Designing a nanobody against ClpS

The target is the ATP-dependent Clp protease adaptor ClpS from Chitinophagales: METEVLPIEKVAGPDTTGGARVILFNDDYHTFDEVIYQLILAINCSYKVGEKMAQTVHTEGKCLVYVGPMEECLSVSAILEEIDLKTQIDFD

The starting nanobody, numbered sequentially along its chain: QVKLEESGGGSVQAGGSLRLSCAASGHFFRIIFGGWFRQVPGKEREGVARIDASRGRTWYADSVRDRFTISQDNAKNTVYLQMNSLKLEDTAIYYCTLLVPLEDDPDDAYIVWGQGTQVTVSS

Modelled complex:
């Protein structure tokens, strides 16, 4: 199973495989910079990409932030949830 | 080209205190976030504390809440971690981090990491 739908398409090529996805949900507690900083730590994106994801979370209520093997998604989710951001891992 | 100089580490008995400092120098105009991480060799790096002084917001890991205090001195471009009531499990390498704007694109930013300073707590 392969997916190319990632906010950072230039970083994750078409060969990115795995059955799991990490979804980040909106909350009313964290500032944009707090969310962006944690995204950089979790998925190694640029600040501008993290800002776009945070904006999507704000406007649409959630954002797909990572696609990959389950072990990687668990790590990303753990890093995001360190500051009580809300995530979900979807898998096939 | 922001550079971080960490200091204040060392050895201390359990129950004691240390104050870590992280001084930033180079071509930058502000700190967006300051933070501290720690790592025990062979384990994952973990967050300890973060500060956004402009918004008056801080964050602490549960394991250090009420014992550690992060602060920032804008005049000195320095972020501090005051560590009180130290425990054996606080022994680790401590890393300063800063989120700072890029020189040539102030709408973008990056994380700068310190080289680490050892903190050792003994009984």
């Amino acid at each position: 199973m392969e997916t190319e739908v990632l906010p950072i398409e230039k970083v994750a090529g078409p060969d990115t495989t795995g059955g799991a996805r990490v979804i980040l949900f909106n909350d009313d507690y964290h500032t944009f910079d707090e969310v962006i900083y944690q995204l950089i730590l979790a998925i190694n994106c640029s600040y501008k990409v993290g800002e776009k994801m945070a904006q999507t979370v704000h406007t649409e209520g959630k954002c797909l932030v990572y696609v990959g093997p389950m072990e990687e998604c668990l790590s990303v989710s753990a890093i995001l949830e360190e500051i009580d951001l809300k995530t979900q891992i979807d898998f096939d | 080209q922001v550079k971080l100089e960490e200091s204040g580490g060392g050895s201390v008995q359990a129950g004691g205190s240390l104050r870590l400092s992280c001084a930033a120098s180079g071509h930058f105009f502000r700190i967006i976030f300051g933070g501290w991480f720690r790592q025990v060799p062979g384990k994952e790096r973990e967050g300890v504390a973060r500060i956004d002084a402009s918004r008056g917001r801080t964050w602490y890991a549960d394991s250090v809440r009420d014992r550690f205090t992060i602060s920032q001195d804008n005049a000195k471009n320095t972020v501090y971690l005051q560590m009180n009531s130290l425990k054996l499990e606080d022994t680790a390498i401590y890393y300063c981090t800063l989120l700072v704007p890029l020189e040539d694109d102030p709408d973008d930013a990056y994380i700068v990491w310190g080289q680490g300073t050892q903190v050792t707590v003994s009984s």

All structures and binding effects described here are computed, and none has been measured.

1. What does D107L do in the binder's CDR3? Prediction: the variant binds more weakly than the starting design. Aspartate and leucine both only graze the target's Y47 and K48, so the contacts do not explain the drop. D107 stays.

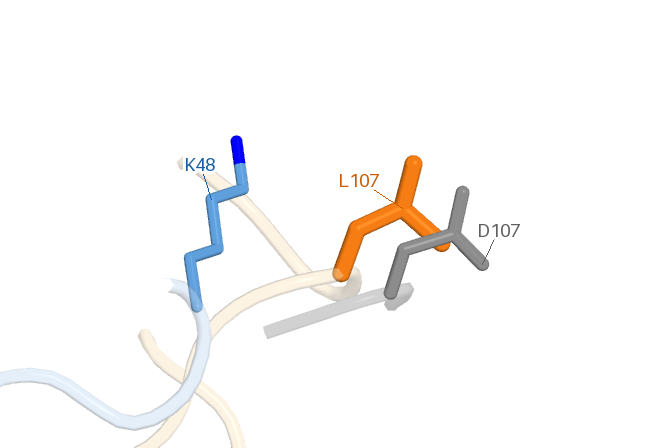
D107L near the target's K48, with the old side chain in gray, the new one in orange and target residues in blue. Each close-up shows one of several predicted models, with close polar atoms joined by dashes; the description keeps to bonds found in a majority of the models.

2. How does I111L, also in CDR3, compare? Prediction: it scores below the starting design. Either isomer rests against the target's helical residues Y37, I40 and L41, but with leucine the binder's T97 loses its hydrogen bond to Y37. The branching of isoleucine may suit this hydrophobic surface better, and it is kept.

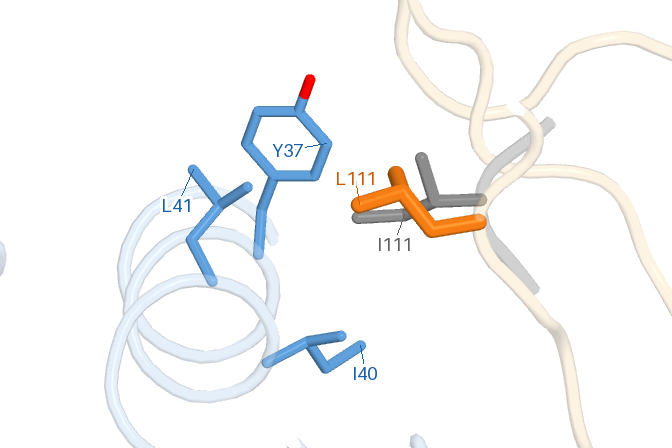
I111L with the target's Y37, I40 and L41.

3. What follows from A109G in CDR3? Prediction: computed binding goes down, so A109 remains. Alanine packs against the target's Y47, whereas glycine makes a backbone-to-backbone hydrogen bond with it. The binder's L99 gains contact with target I40, but its R57 loses a hydrogen bond to the target's Y29 backbone and its packing on E34. The new contacts apparently do not repay these losses.

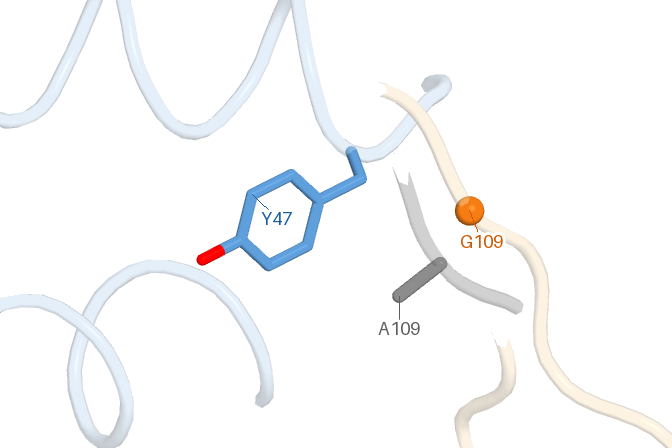
A109G beside the target's Y47.

4. What happens with R55S in CDR2? Prediction: binding is about the same, and R55 is retained. Arginine lies against the target's T31 and forms a salt bridge with D33. Serine holds no steady contact, and the binder's R57 also slips off T31. That salt bridge seems to contribute little on balance.

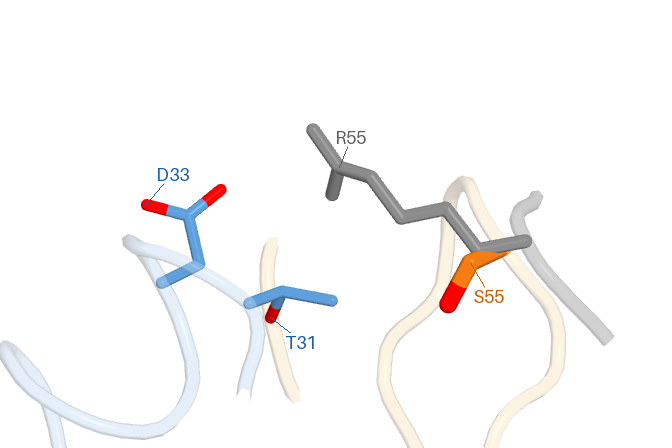
R55S with the target's T31 and D33.

5. How does D108Y fare in CDR3? Prediction: the variant scores far below the starting design and is dropped. Aspartate sits against the target's K48, while the tyrosine variant cannot be placed on the target with confidence. A small acidic side chain plausibly suits the neighboring lysine, though the uncertain structure leaves the cause open.

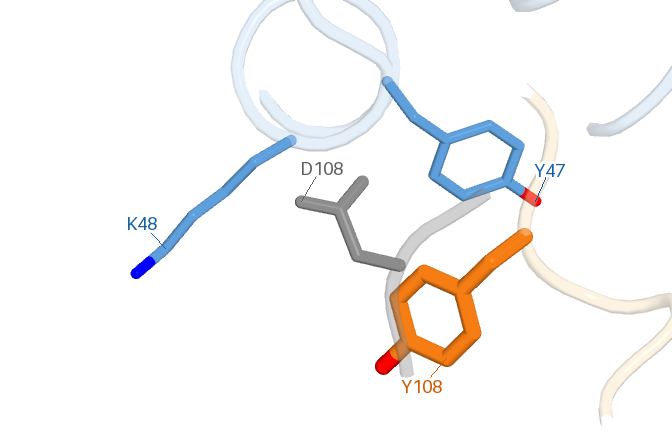
D108Y near the target's Y47 and K48.

6. What is the effect of R57W in CDR2? Prediction: binding is weaker, so R57 stays. Arginine hydrogen-bonds to the backbone of the target's loop residue Y29, packs against T31 and E34, and forms a salt bridge with E34. Tryptophan touches and hydrogen-bonds to E34 alone. Losing both the charge pair and the hold on the loop probably accounts for the decline.

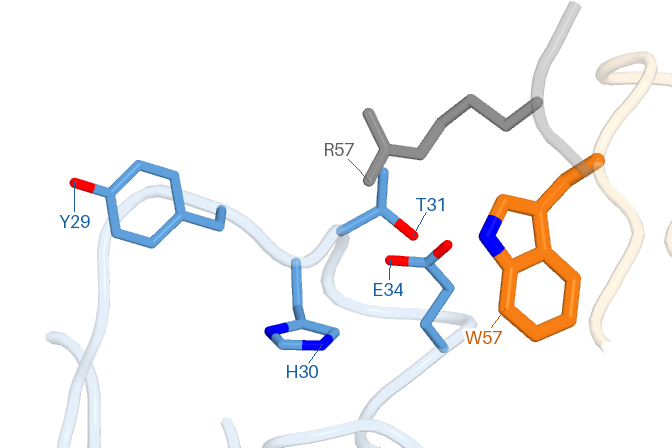
R57W with the target's Y29, H30, T31 and E34.

7. What does G34S do in CDR1? Prediction: the variant binds more tightly and becomes the best design so far. Neither glycine nor serine makes steady contact with the target, but the binder's framework residue F37 now packs against the target's Y37. The benefit is probably indirect, perhaps because serine restricts a backbone that glycine leaves flexible.

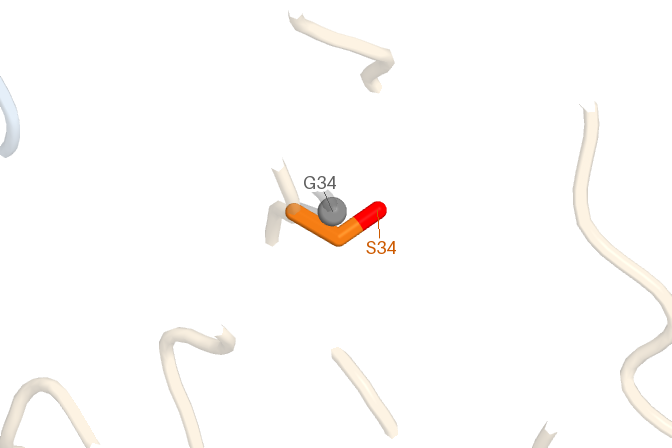
G34S, with no target residue close enough to be drawn.

8. With S34 in the binder, how does D108Q perform? Prediction: computed binding falls sharply, and D108 is kept. Here aspartate packs against the target's K48 and hydrogen-bonds to the backbone of Y47 and K48, despite lying near the like charge of target E2. The glutamine variant has no reliable bound structure. As with tyrosine, the missing charge or the added length may be responsible.

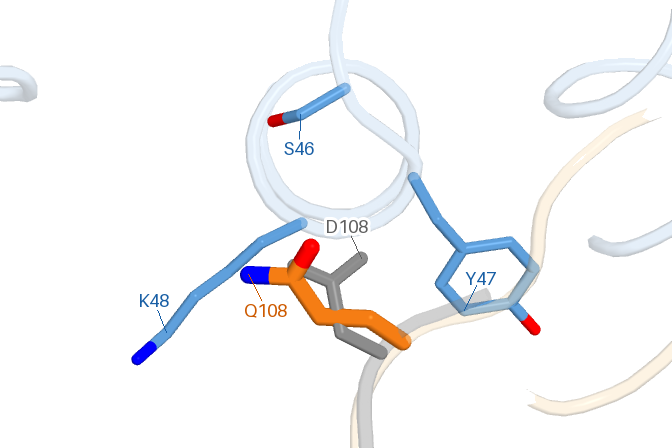
D108Q near the target's S46, Y47 and K48.

9. What comes of T97N in CDR3? Prediction: it scores above the best design so far and is carried forward. Asparagine preserves threonine's hydrogen bond to the target's Y37 and also packs against that residue. The binder's F33 gains contact with target D33, and its R50 with target I83. The amide's slightly longer reach may let the surfaces settle together more closely.

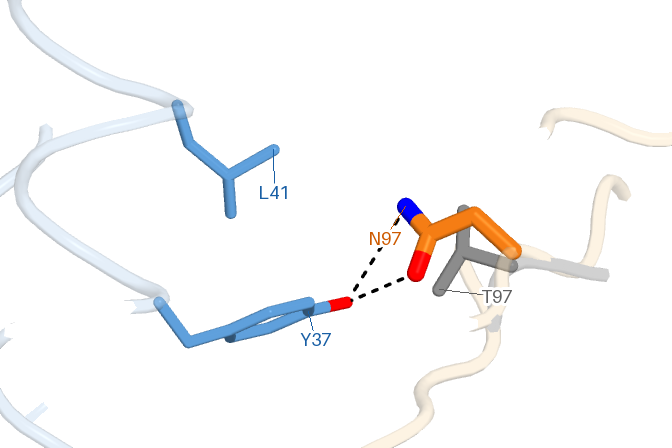
T97N with the target's Y37 and L41.

10. Where does L99T, in CDR3, leave the design? Prediction: far weaker binding than the best design so far, so L99 remains. Leucine leans on the target's Y47, and with threonine no dependable binding arrangement emerges. A shorter, more polar side chain may be unable to cover this aromatic surface.

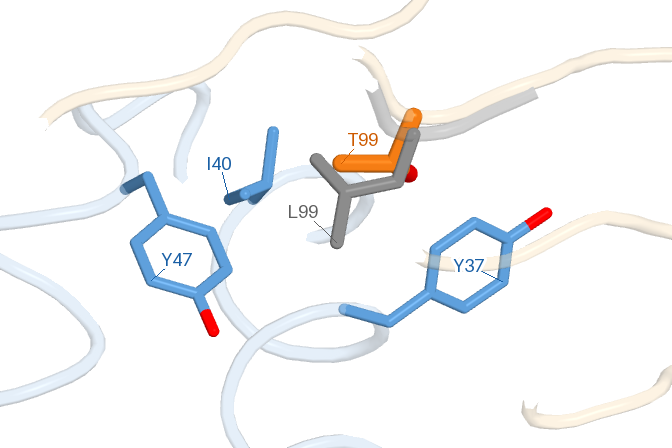
L99T near the target's Y37, I40 and Y47.

11. How does the design respond to F33M in CDR1? Prediction: computed binding goes up, and M33 joins S34 and N97 in the best design so far. Methionine touches the same target residues as phenylalanine, D33, E34 and Y37, while the binder's F37 loses its contact with target Y37. The contacts offer no clear explanation, although a flexible chain may fit this helix better than a rigid ring.

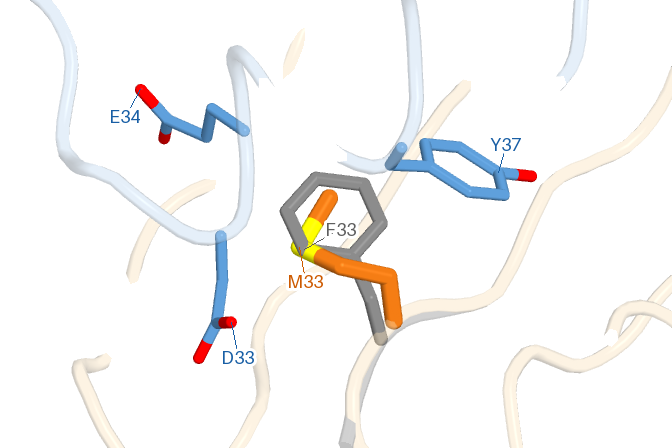
F33M against the target's D33, E34 and Y37.

12. What happens with G35R in CDR1? Prediction: the variant scores far below the best design so far and is set aside. Glycine's backbone hydrogen-bonds to the target's Y37, whereas arginine leaves the placement of the binder uncertain. Where the backbone comes this close to the target, there is probably no room for a long, charged side chain.

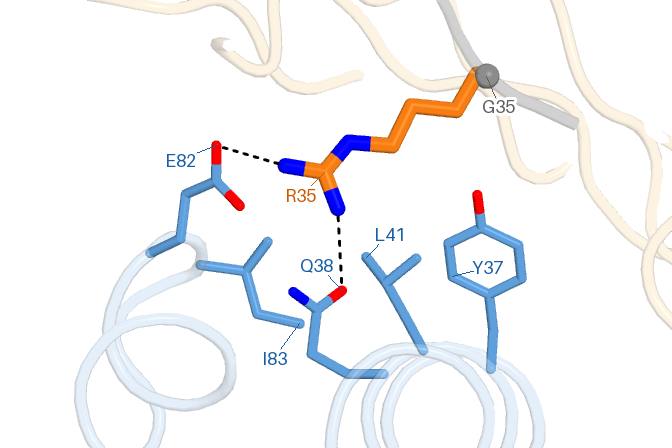
G35R near the target's Y37, Q38, L41, E82 and I83.

13. What does W59H do in CDR2? Prediction: binding is essentially unchanged, and W59 stays. Tryptophan packs against the target's E82 and I83. Histidine still touches I83 and hydrogen-bonds to D84 and the backbone of E82. Elsewhere, the binder's R57 gains packing on target Y29, while its D108 loses a hydrogen bond to the backbone of target K48. The gains and losses appear to cancel.

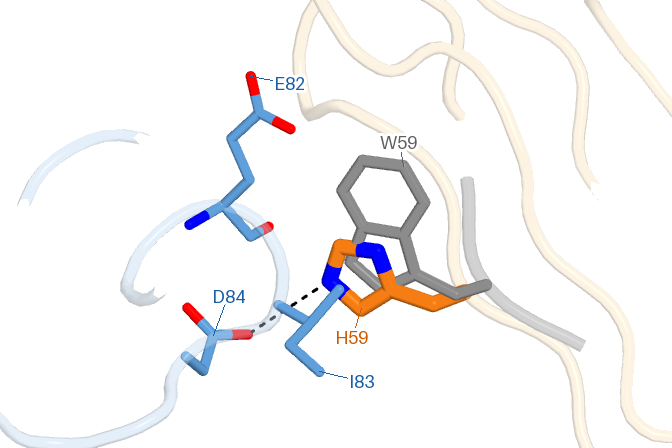
W59H with the target's E82, I83 and D84.

14. How does L99Y compare in CDR3? Prediction: it binds more weakly, so leucine is retained. In this design leucine packs against the target's Y37 and Y47. Tyrosine keeps those contacts, reaches I36 and D33, and hydrogen-bonds to D33.

However, target D33 loses its packing with the binder's M33 and its salt bridge with R55, and target E82 loses its hydrogen bond to the binder's G47 backbone. The binder's R50 gains packing on E82, but its D52 now presses against the like-charged target E34. The larger ring seems to shift the surrounding interface unfavorably.

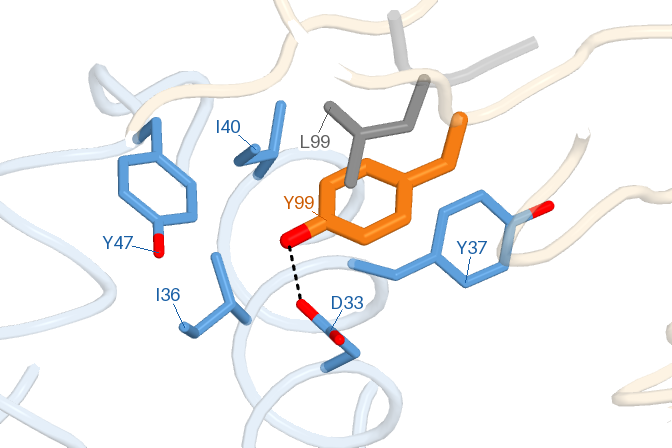
L99Y with the target's D33, I36, Y37, I40 and Y47.

15. What is the effect of W59K in CDR2? Prediction: it scores about level with the best design so far, which keeps W59. Lysine gives up tryptophan's packing on the target's E82, stays against I83 and forms a salt bridge with D84. The binder's D108 again loses its hydrogen bond to the backbone of target K48. Like histidine, lysine appears to trade packing for polar contact at no net gain.

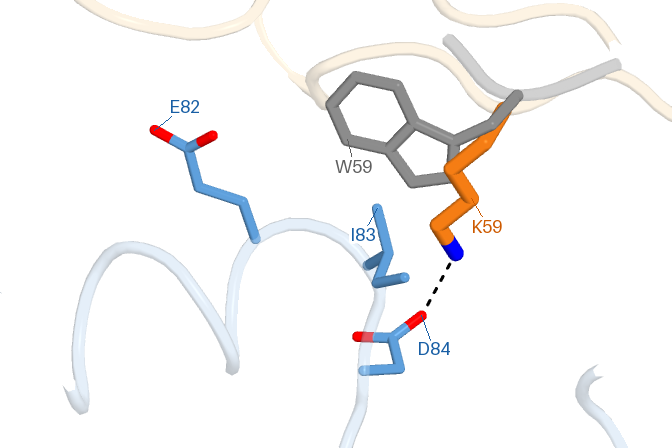
W59K with the target's E82, I83 and D84.

16. What follows from D108L in CDR3? Prediction: computed binding goes down, and aspartate stays. Leucine has no lasting target contact to replace aspartate's packing and backbone hydrogen bond with the target's K48. The binder's D105 also loses its salt bridge to K48, while its D107 moves against that lysine and near the like-charged target E51. All the replacements tried at 108 are neutral and larger, which suggests that aspartate's charge, compactness or both matter.

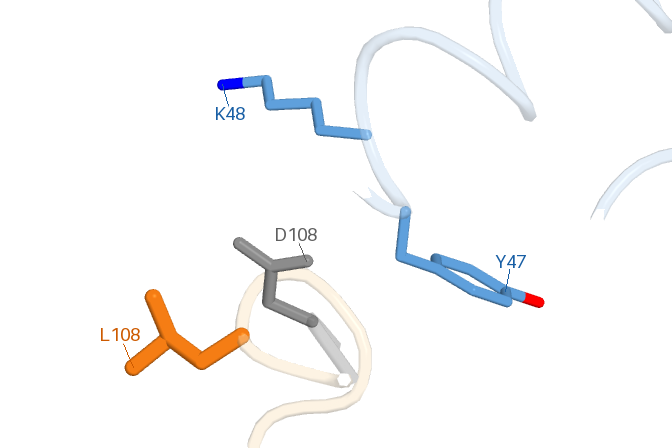
D108L near the target's Y47 and K48.

17. How does R57S fare in CDR2? Prediction: it scores below the best design so far and is not kept. Serine hydrogen-bonds to the target's E34 but lacks arginine's salt bridge and its contacts with Y29 and T31. The binder's D52 gains a hydrogen bond to target T31 while nearing the negative E34. The binder's R55 loses its salt bridge to target D33, and its D108 the hydrogen bond to target K48. As with tryptophan, a neutral hydrogen bond seems a poor substitute for arginine's reach and charge.

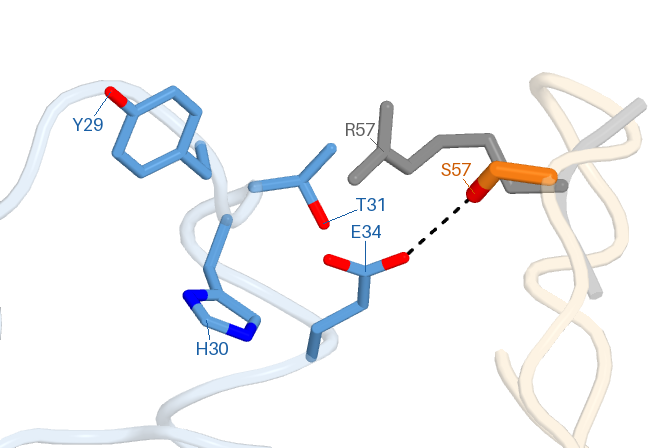
R57S with the target's Y29, H30, T31 and E34.

The best design overall carries F33M/G34S/T97N and is predicted to bind far more tightly than the start, with a confidently modelled interface: QVKLEESGGGSVQAGGSLRLSCAASGHFFRIIMSGWFRQVPGKEREGVARIDASRGRTWYADSVRDRFTISQDNAKNTVYLQMNSLKLEDTAIYYCNLLVPLEDDPDDAYIVWGQGTQVTVSS

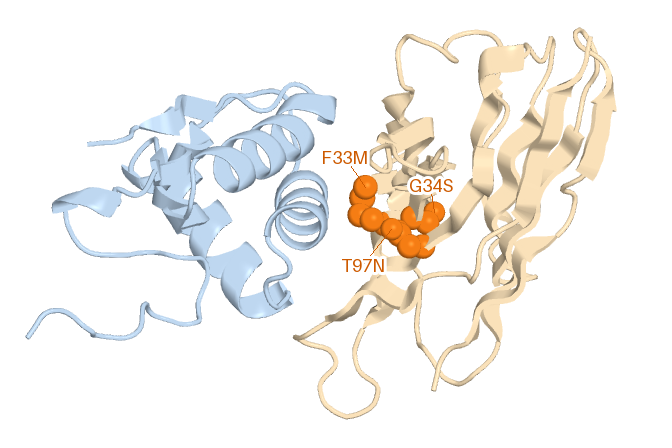
The whole final complex, with the target in pale blue, the binder in pale orange and the side chains that differ from the start as orange spheres.

What does this ClpS want from a binder? The predictions favor a close fit around the target's Y37 and its hydrophobic neighbors I40, L41 and Y47. On the binder, that means methionine at 33, hydrogen-bonding asparagine at 97, glycine at 35, and nonpolar L99, A109 and I111. Serine at 34 appears to help indirectly.

Around this core, the predictions favor long, positive R57 facing the target's E34 and nearby loop, and short, acidic D108 beside the target's K48. Binder positions 55 and 59 tolerate the replacements tried. Other modelled contacts were never tested by replacement: the binder's R50 and D105 pair with target E82 and K48, respectively, and its F37 and W113 cover target L41.

The predictions argue against bulk at binder position 35, a shorter polar residue or a large ring at 99, and removing the charge at 57, 107 or 108. Even the conservative I111L and A109G lower computed binding. An added contact is worth judging by what the rest of the interface gives up for it.